# Substitutions in a minibinder against a Fido domain-containing protein

The target is a Fido domain-containing protein from Burkholderiales.

Target sequence: MNLFCVEPDALLLLHEESLGEQGANSGPCDDALLEAALSHPLHLAVARPVDIADVAAAYACGILRYRPFAVGNERVALLAMGLFLYLNDWRLEAPPQEAADVIWQTSAAILDEPGLANWVRSYL

Starting binder sequence: MSEEKLEKILEKFEEGFEDLEEFLKAIKEMAKYSDDPKADILIAVRLGKFQDEFFEKVLKKAGIKR

Computed backbone of the complex, before any changes:
Amino acid sequence: MNLFCVEPDALLLLHEESLGEQGANSGPCDDALLEAALSHPLHLAVARPVDIADVAAAYACGILRYRPFAVGNERVALLAMGLFLYLNDWRLEAPPQEAADVIWQTSAAILDEPGLANWVRSYL
Amino acid sequence: MSEEKLEKILEKFEEGFEDLEEFLKAIKEMAKYSDDPKADILIAVRLGKFQDEFFEKVLKKAGIKR
Repeated sequence: MNLFCVEPDALLLLHEESLGEQGANSGPCDDALLEAALSHPLHLAVARPVDIADVAAAYACGILRYRPFAVGNERVALLAMGLFLYLNDWRLEAPPQEAADVIWQTSAAILDEPGLANWVRSYL
Repeated sequence: MSEEKLEKILEKFEEGFEDLEEFLKAIKEMAKYSDDPKADILIAVRLGKFQDEFFEKVLKKAGIKR
């Protein structure tokens, strides 16, 4: 029942490796927004029983809500969700187009966090 | 950003990449020209092929042992 968490340094590296120097030079927001985004899944897990899909979705939604980066928040949200699952020995076996679409639907507030969690759960 | 330059990058994605380093270089070059959802879709399509290697690279750089 122990879950490995996505650490701040790992999130920063996801951004750097997926966007390169130009994304980093646009001035990632301050540490406060990054901390807020990563606090969301931790607060959810403390507040009540959750499964791994709930936490994965919370990582994505935390980033999309607080938007710690100047650019690429949707990309990082997808990657953070995937990395969290990978760290815990799960693989999201969804069609790639569908994965990109649900992240953008979530970013646009068309799909809510429970909806994203249900989507993740259906492909675990 | 020039639409023509973006189209050339997208053609490279269709041709494919030999390894993770080429893939990541192409993603970083695309970021100079586009922040639209097309890039995110292409990343999702190709990341699945290199997912394990990519995540292990990130974890190693971050000093995270699992």

All structures and binding outcomes here are computed predictions, and none has been checked by experiment.

1. The starting binder, the initial reference, receives histidine in place of Ile41, tryptophan in place of Ala44, alanine in place of Leu47 and phenylalanine in place of Ala62, all in helix 3. Predicted affinity is lower. No reliable complex emerges, so new contacts are unknown. The packing of Ile41 on target Gln97 and Ala100, or of Leu47 on target Leu79, may suffer.

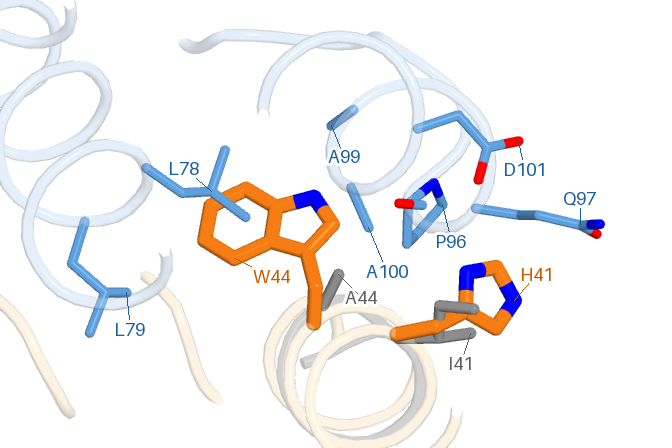
Tryptophan in place of Ala44 and histidine in place of Ile41, with old side chains gray, new ones orange and target residues, including Leu78, Pro96 and Ala100, blue. Each close-up shows one of several predicted models, with close polar atoms joined by dashes; a bond that most other predictions lack is treated as absent in the text.

2. Lysine in place of Leu24, glycine in place of Ala31 and valine in place of Lys61 lower predicted affinity. The binder's placement becomes uncertain. Valine cannot keep the salt bridge from Lys61 to target Glu17, and glycine may loosen helix 2 where Ala31 meets target Leu19.

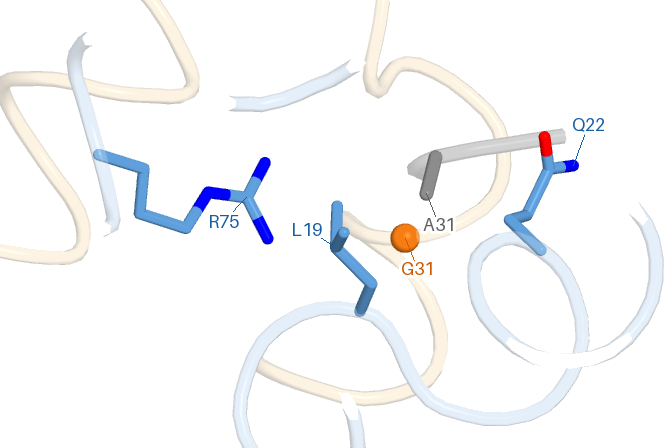
Glycine in place of Ala31, near target Leu19, Gln22 and Arg75.

3. With leucine in place of Ile27, asparagine in place of Gln51 and isoleucine in place of Phe54, predicted affinity is lower. In the reference, Ile27 touches target Ser18, and Phe54 lies against target Leu14, Glu17 and Leu79. The variant has no dependable bound model to show which change matters.

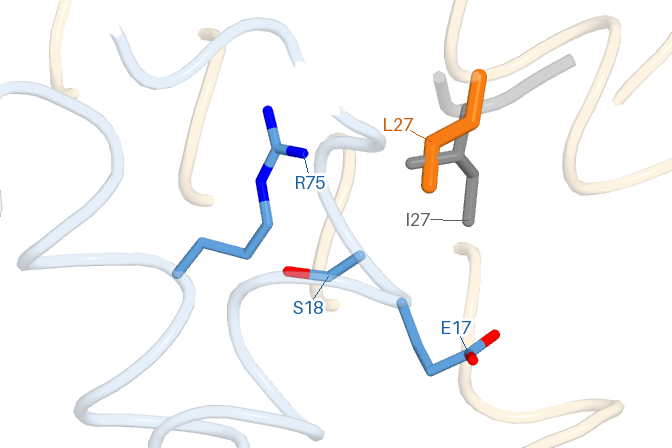
Leucine in place of Ile27, near target Glu17, Ser18 and Arg75.

4. This step puts phenylalanine in place of Ile27, methionine in place of Phe54 and asparagine in place of Leu59. Predicted affinity falls, and the complex is unresolved. Polar asparagine plausibly suits target Leu83, Tyr86 and Leu87 less well than the leucine it replaces.

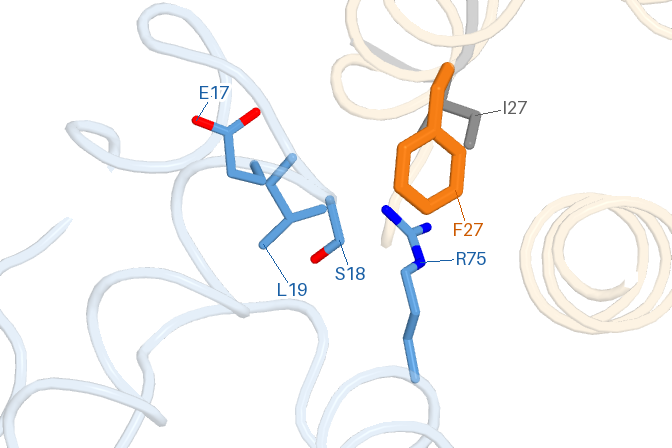
Phenylalanine in place of Ile27, near target Ser18, Leu19 and Arg75.

5. Arginine in place of Lys28, alanine in place of Val45 and methionine in place of Gly48 give higher predicted affinity and a new reference. Arg28 rests on target Gly20, Ala45 retains target Pro96, and Met48 grazes target Leu79, Gly82 and Leu92. Binder Leu42 gains target Pro96 and Ala100, and binder Ala44 gains target Arg75, suggesting that helix 3 sits more snugly.

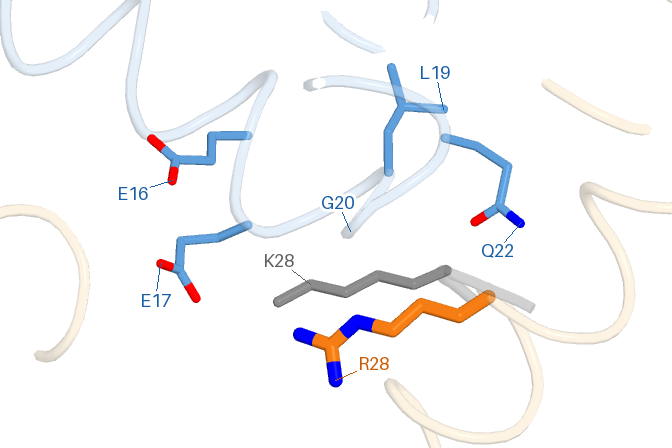
Arginine in place of Lys28, near target Glu17, Leu19 and Gly20.

6. With glycine in place of Arg28, leucine in place of Gln51 and methionine in place of Ile64, predicted affinity is much lower. Gly28 only skims target residues 19 to 22. Leu51 loses the glutamine's packing on target Arg91 and its hydrogen bond to the target Leu92 backbone, which a hydrocarbon side chain cannot make. These losses apparently outweigh gains such as Met64 reaching target Leu87.

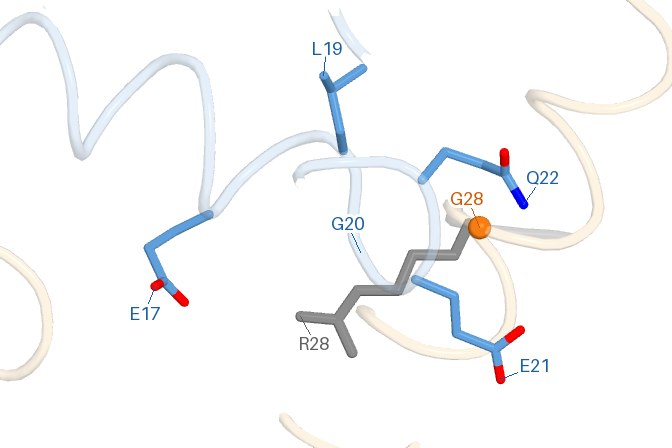
Glycine in place of Arg28, near target Leu19, Gly20 and Glu21.

7. The binder takes alanine in place of Glu7, glycine in place of Glu18, tyrosine in place of Arg46 and leucine in place of Phe54. Predicted affinity is higher, and all four are kept. Ala7 in helix 1 picks up target Gln97, Gly18 makes no lasting contact, and Tyr46 retains target Pro96. Leu54 keeps target Leu14 and Leu79 while shedding the polar target Glu17 and Ser18. Binder Met48 settles against target Leu78 and Leu79, so better hydrophobic packing may contribute.

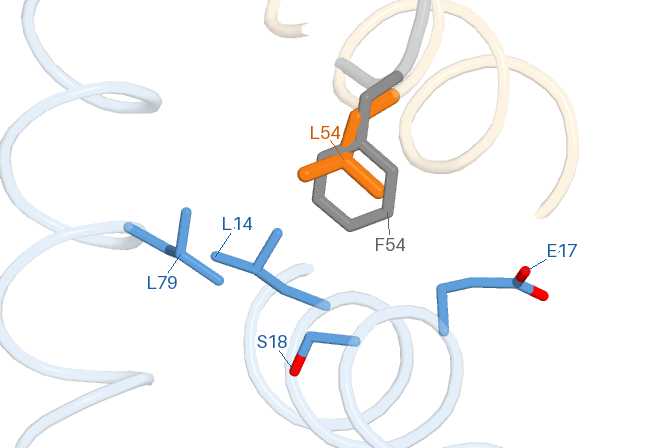
Leucine in place of Phe54, near target Leu14, Glu17, Ser18 and Leu79.

8. Serine in place of Arg28, tyrosine in place of Asp40 and glycine in place of Ile43 reduce predicted affinity. Ser28 hydrogen-bonds to the target backbone at Glu21 instead of Glu17, giving up packing on target Leu19 and Gly20. Tyr40 touches target Arg75 but lacks the aspartate's salt bridge, a likely cost, and Gly43 may destabilize helix 3.

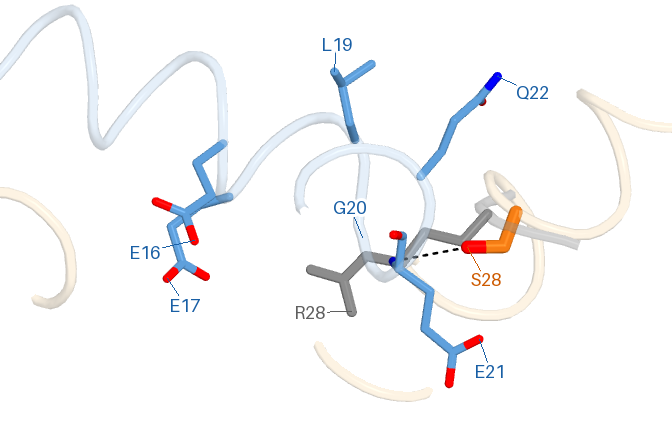
Serine in place of Arg28, near target Glu17, Gly20 and Glu21.

9. Tryptophan in place of Gln51 lowers predicted affinity. The ring covers target Leu78, Leu79, Gly82 and Leu92, but the contact with target Arg91 and the hydrogen bond to the target Leu92 backbone disappear. Extra nonpolar contact seems a poor trade here.

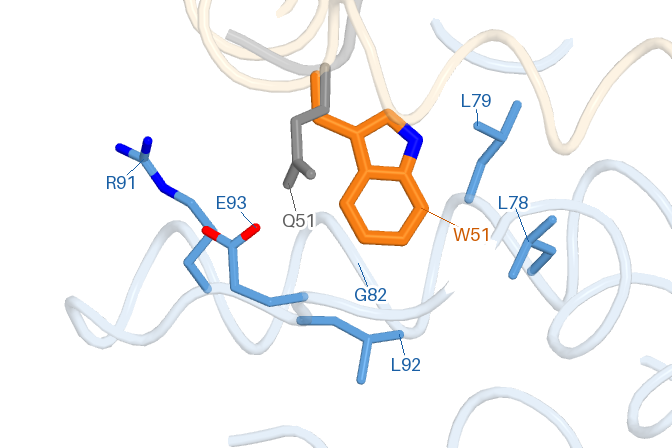
Tryptophan in place of Gln51, near target Leu78, Leu79, Arg91 and Leu92.

10. With asparagine in place of Leu42, glutamate in place of Gln51 and valine in place of Phe55, predicted affinity drops sharply. Asn42 largely withdraws from target Gln97 and Ala100, and Glu51 lacks the backbone hydrogen bond. Phe55 spans target Leu14, Gly82, Leu83 and Tyr86, whereas valine reaches only the last two, probably leaving that pocket underfilled.

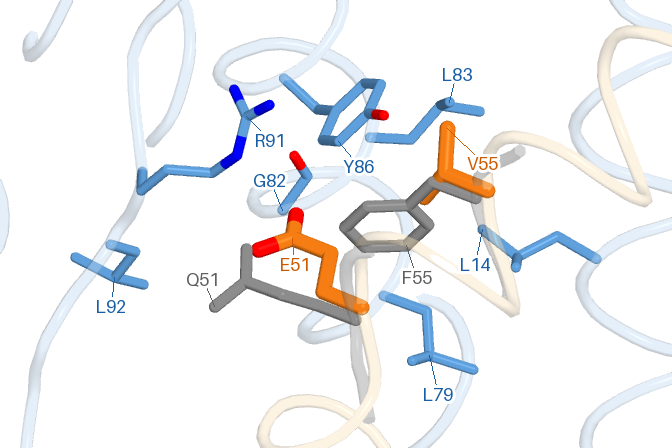
Valine in place of Phe55 and glutamate in place of Gln51, near target Gly82, Leu83, Tyr86 and Arg91.

11. Methionine in place of Ile41 gives lower predicted affinity. It retains target Ala100 and Trp104 but loses target Glu74 and Ile103. Branched isoleucine appears to fill this site better than a flexible, unbranched chain.

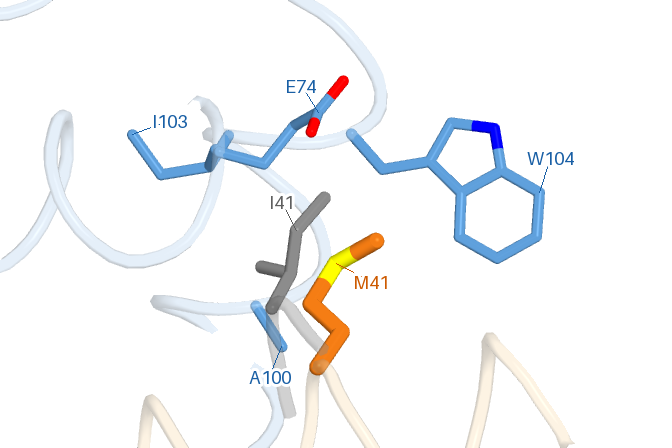
Methionine in place of Ile41, near target Glu74, Ala100, Ile103 and Trp104.

12. This step combines tryptophan in place of Arg28, arginine in place of Lys32 and glutamate in place of Gln51. Predicted affinity is lower. Glu51 forms a salt bridge with target Arg91, and Arg32 stays peripheral. However, the hydrogen bonds from Arg28 and Gln51 to the target backbone at Glu17 and Leu92 are gone, which may cost more than the new charge pair returns.

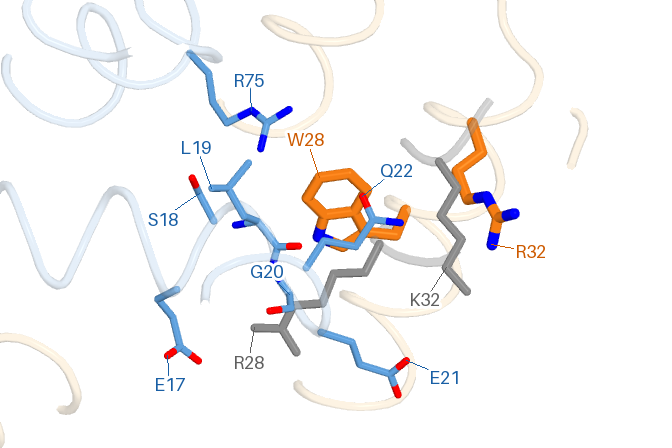
Tryptophan in place of Arg28 and arginine in place of Lys32, near target Leu19, Gly20 and Gln22.

13. Leucine in place of Met30, phenylalanine in place of Ile43 and isoleucine in place of Leu59 raise predicted affinity and enter the reference. Phe43 adds a hydrophobic contact with target Leu19, one possible contributor. Leu30 lies off the interface, and Ile59 keeps target Tyr86 and Leu87 while releasing target Leu83.

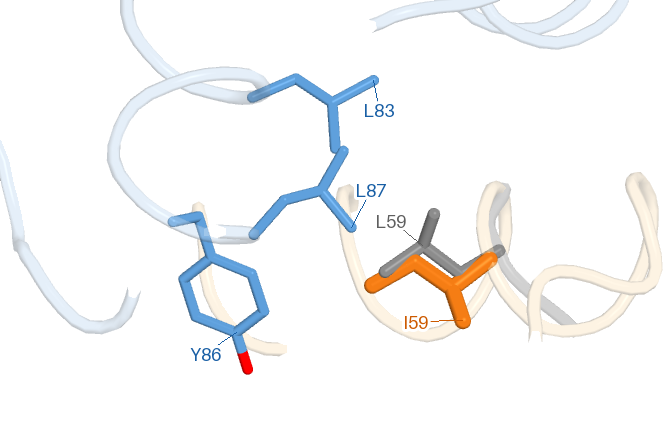
Isoleucine in place of Leu59, near target Leu83, Tyr86 and Leu87.

14. With tyrosine in place of Phe17, in a binder loop, predicted affinity is lower. Neither residue engages the target consistently, so the effect is presumably indirect. Among several shifts elsewhere, binder Arg28 loses its hydrogen bond to target Glu17, and binder Ala7 leaves target Gln97.

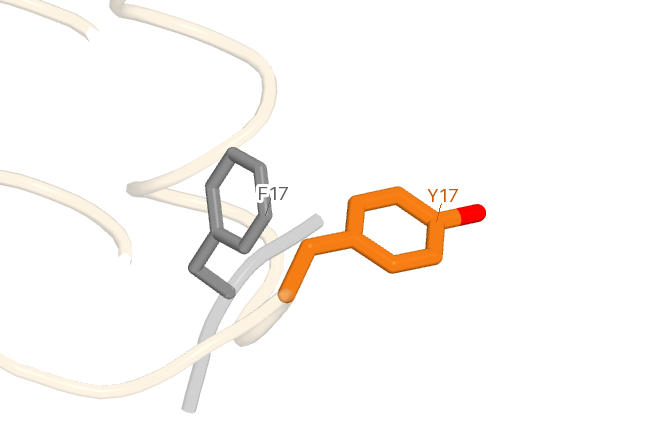
Tyrosine in place of Phe17, with no target residue close enough to show.

15. With valine in place of Glu14, in binder helix 1, predicted affinity is higher, and the substitution is retained. Neither side chain has a persistent target contact, and the contacts do not explain the gain.

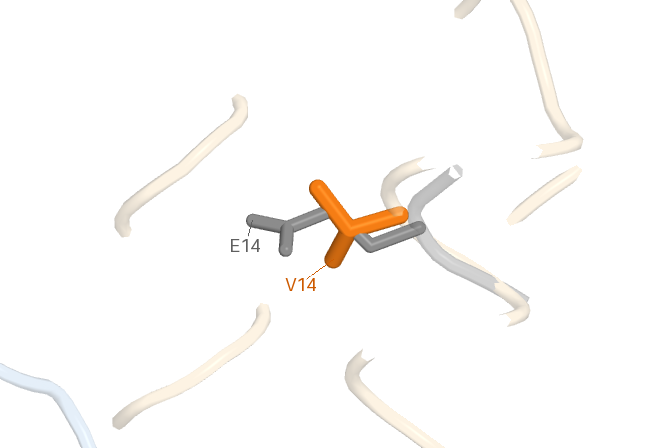
Valine in place of Glu14, with no target residue close enough to show.

16. Aspartate in place of Gln51 lowers predicted affinity. The shorter side chain makes a salt bridge with target Arg91 but no hydrogen bond to the target Leu92 backbone. Glutamine's reach and amide donor seem more valuable than the charge.

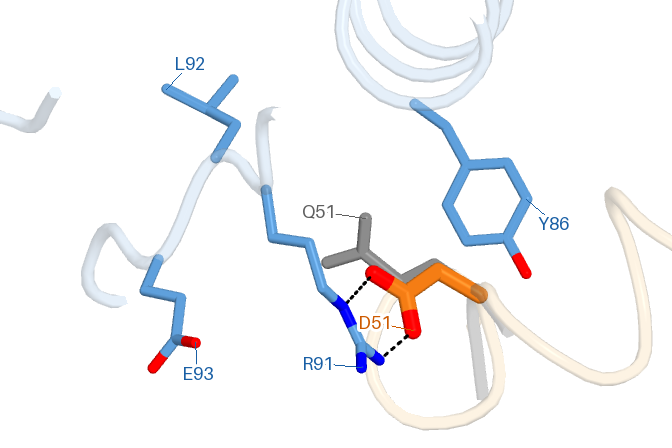
Aspartate in place of Gln51, near target Tyr86, Arg91 and Leu92.

17. The binder receives glutamate in place of Arg28, lysine in place of Asp40, serine in place of Gln51 and glutamate in place of Asp52. Predicted affinity is far lower. Glu28 approaches the similarly charged target Glu21, Ser51 disengages, and the salt bridges from positions 40 and 52 to target Arg75 and Arg91 vanish. Poorer charge matching is probably part of the cause.

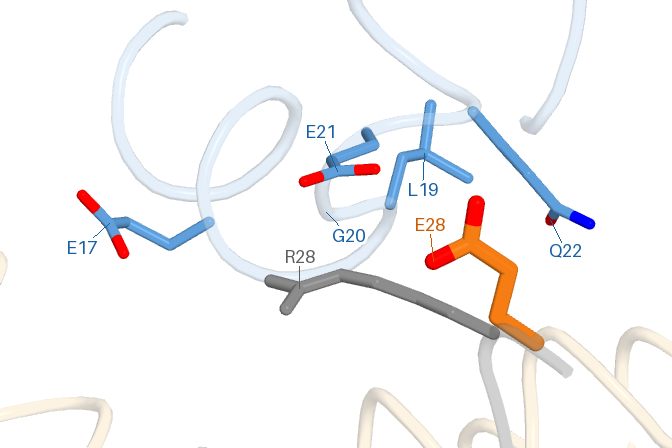
Glutamate in place of Arg28, near target Leu19, Glu21 and Gln22.

18. Isoleucine in place of Asp40, isoleucine in place of Met48 and glutamate in place of Asp52 leave predicted affinity much lower. The same two salt bridges disappear, with Glu52 lying against target Tyr86 instead. Ile48 also gives up methionine's contacts with target Leu79 and Leu92, and any of these losses may contribute.

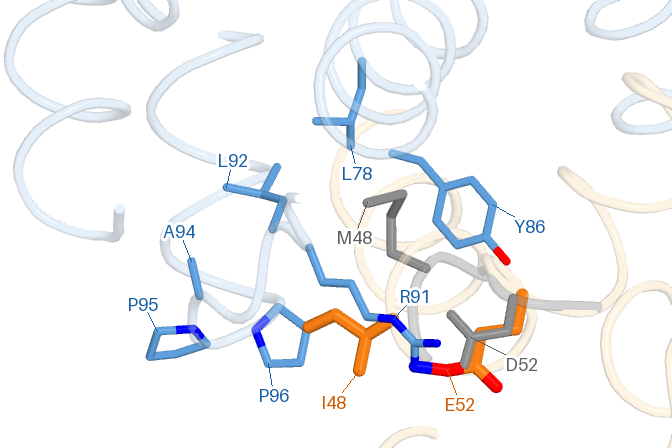
Isoleucine in place of Met48 and glutamate in place of Asp52, near target Tyr86, Arg91, Leu92 and Ala94.

19. With glutamate in place of Arg28, valine in place of Ala45 and isoleucine in place of Met48, predicted affinity declines. Val45 adds target Leu78 and Ala99, but Glu28 trades packing on target Leu19 for a hydrogen bond to the target Glu21 backbone. Ile48 again misses target Leu92, suggesting that methionine's length is useful.

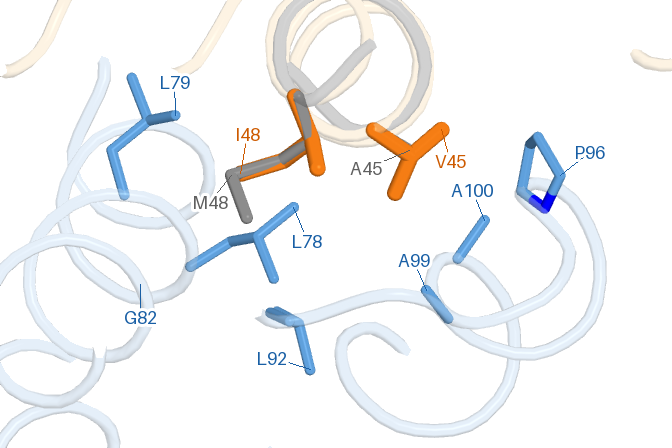
Valine in place of Ala45 and isoleucine in place of Met48, near target Leu78, Leu79, Leu92 and Pro96.

The best design is the reference reached at step 15, which carries the substitutions of steps 5, 7, 13 and 15. Its predicted affinity is far higher than that of the starting binder, and its interface is modelled with confidence.

Final binder sequence: MSEEKLAKILEKFVEGFGDLEEFLKAIRELAKYSDDPKADILFAAYLMKFQDELFEKVIKKAGIKR

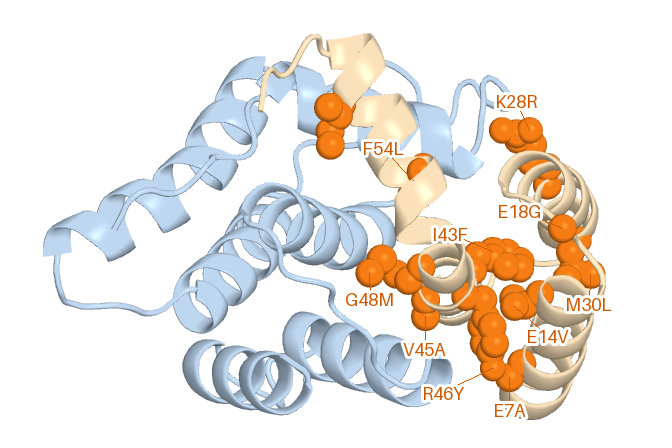
The final complex, with the target pale blue, the binder pale orange and side chains that differ from the start as orange spheres.

For this target, the predictions favor an interface carried by a largely hydrophobic face of binder helix 3. Branched Ile41 fits against target Ala100, Ile103 and Trp104. Combined substitutions suggest, less firmly, small residues at binder positions 44 and 45, a long methionine at 48 for target Leu79 and Leu92, aromatic rings at 43 and 55, and an aliphatic residue at 59.

The predictions also favor specific polar partners around that face. The best supported is binder Gln51, whose amide bonds to the target Leu92 backbone. Binder Asp40 and Asp52 pair with target Arg75 and Arg91, binder Lys57 and Lys61 pair with target Glu17, and binder Arg28 in helix 2 lies on target Leu19 amid acidic residues. They disfavor trading Gln51 for bulk or charge and, on the evidence of combined changes, breaking the aspartate salt bridges, shrinking Phe55 or placing an acid at binder position 28.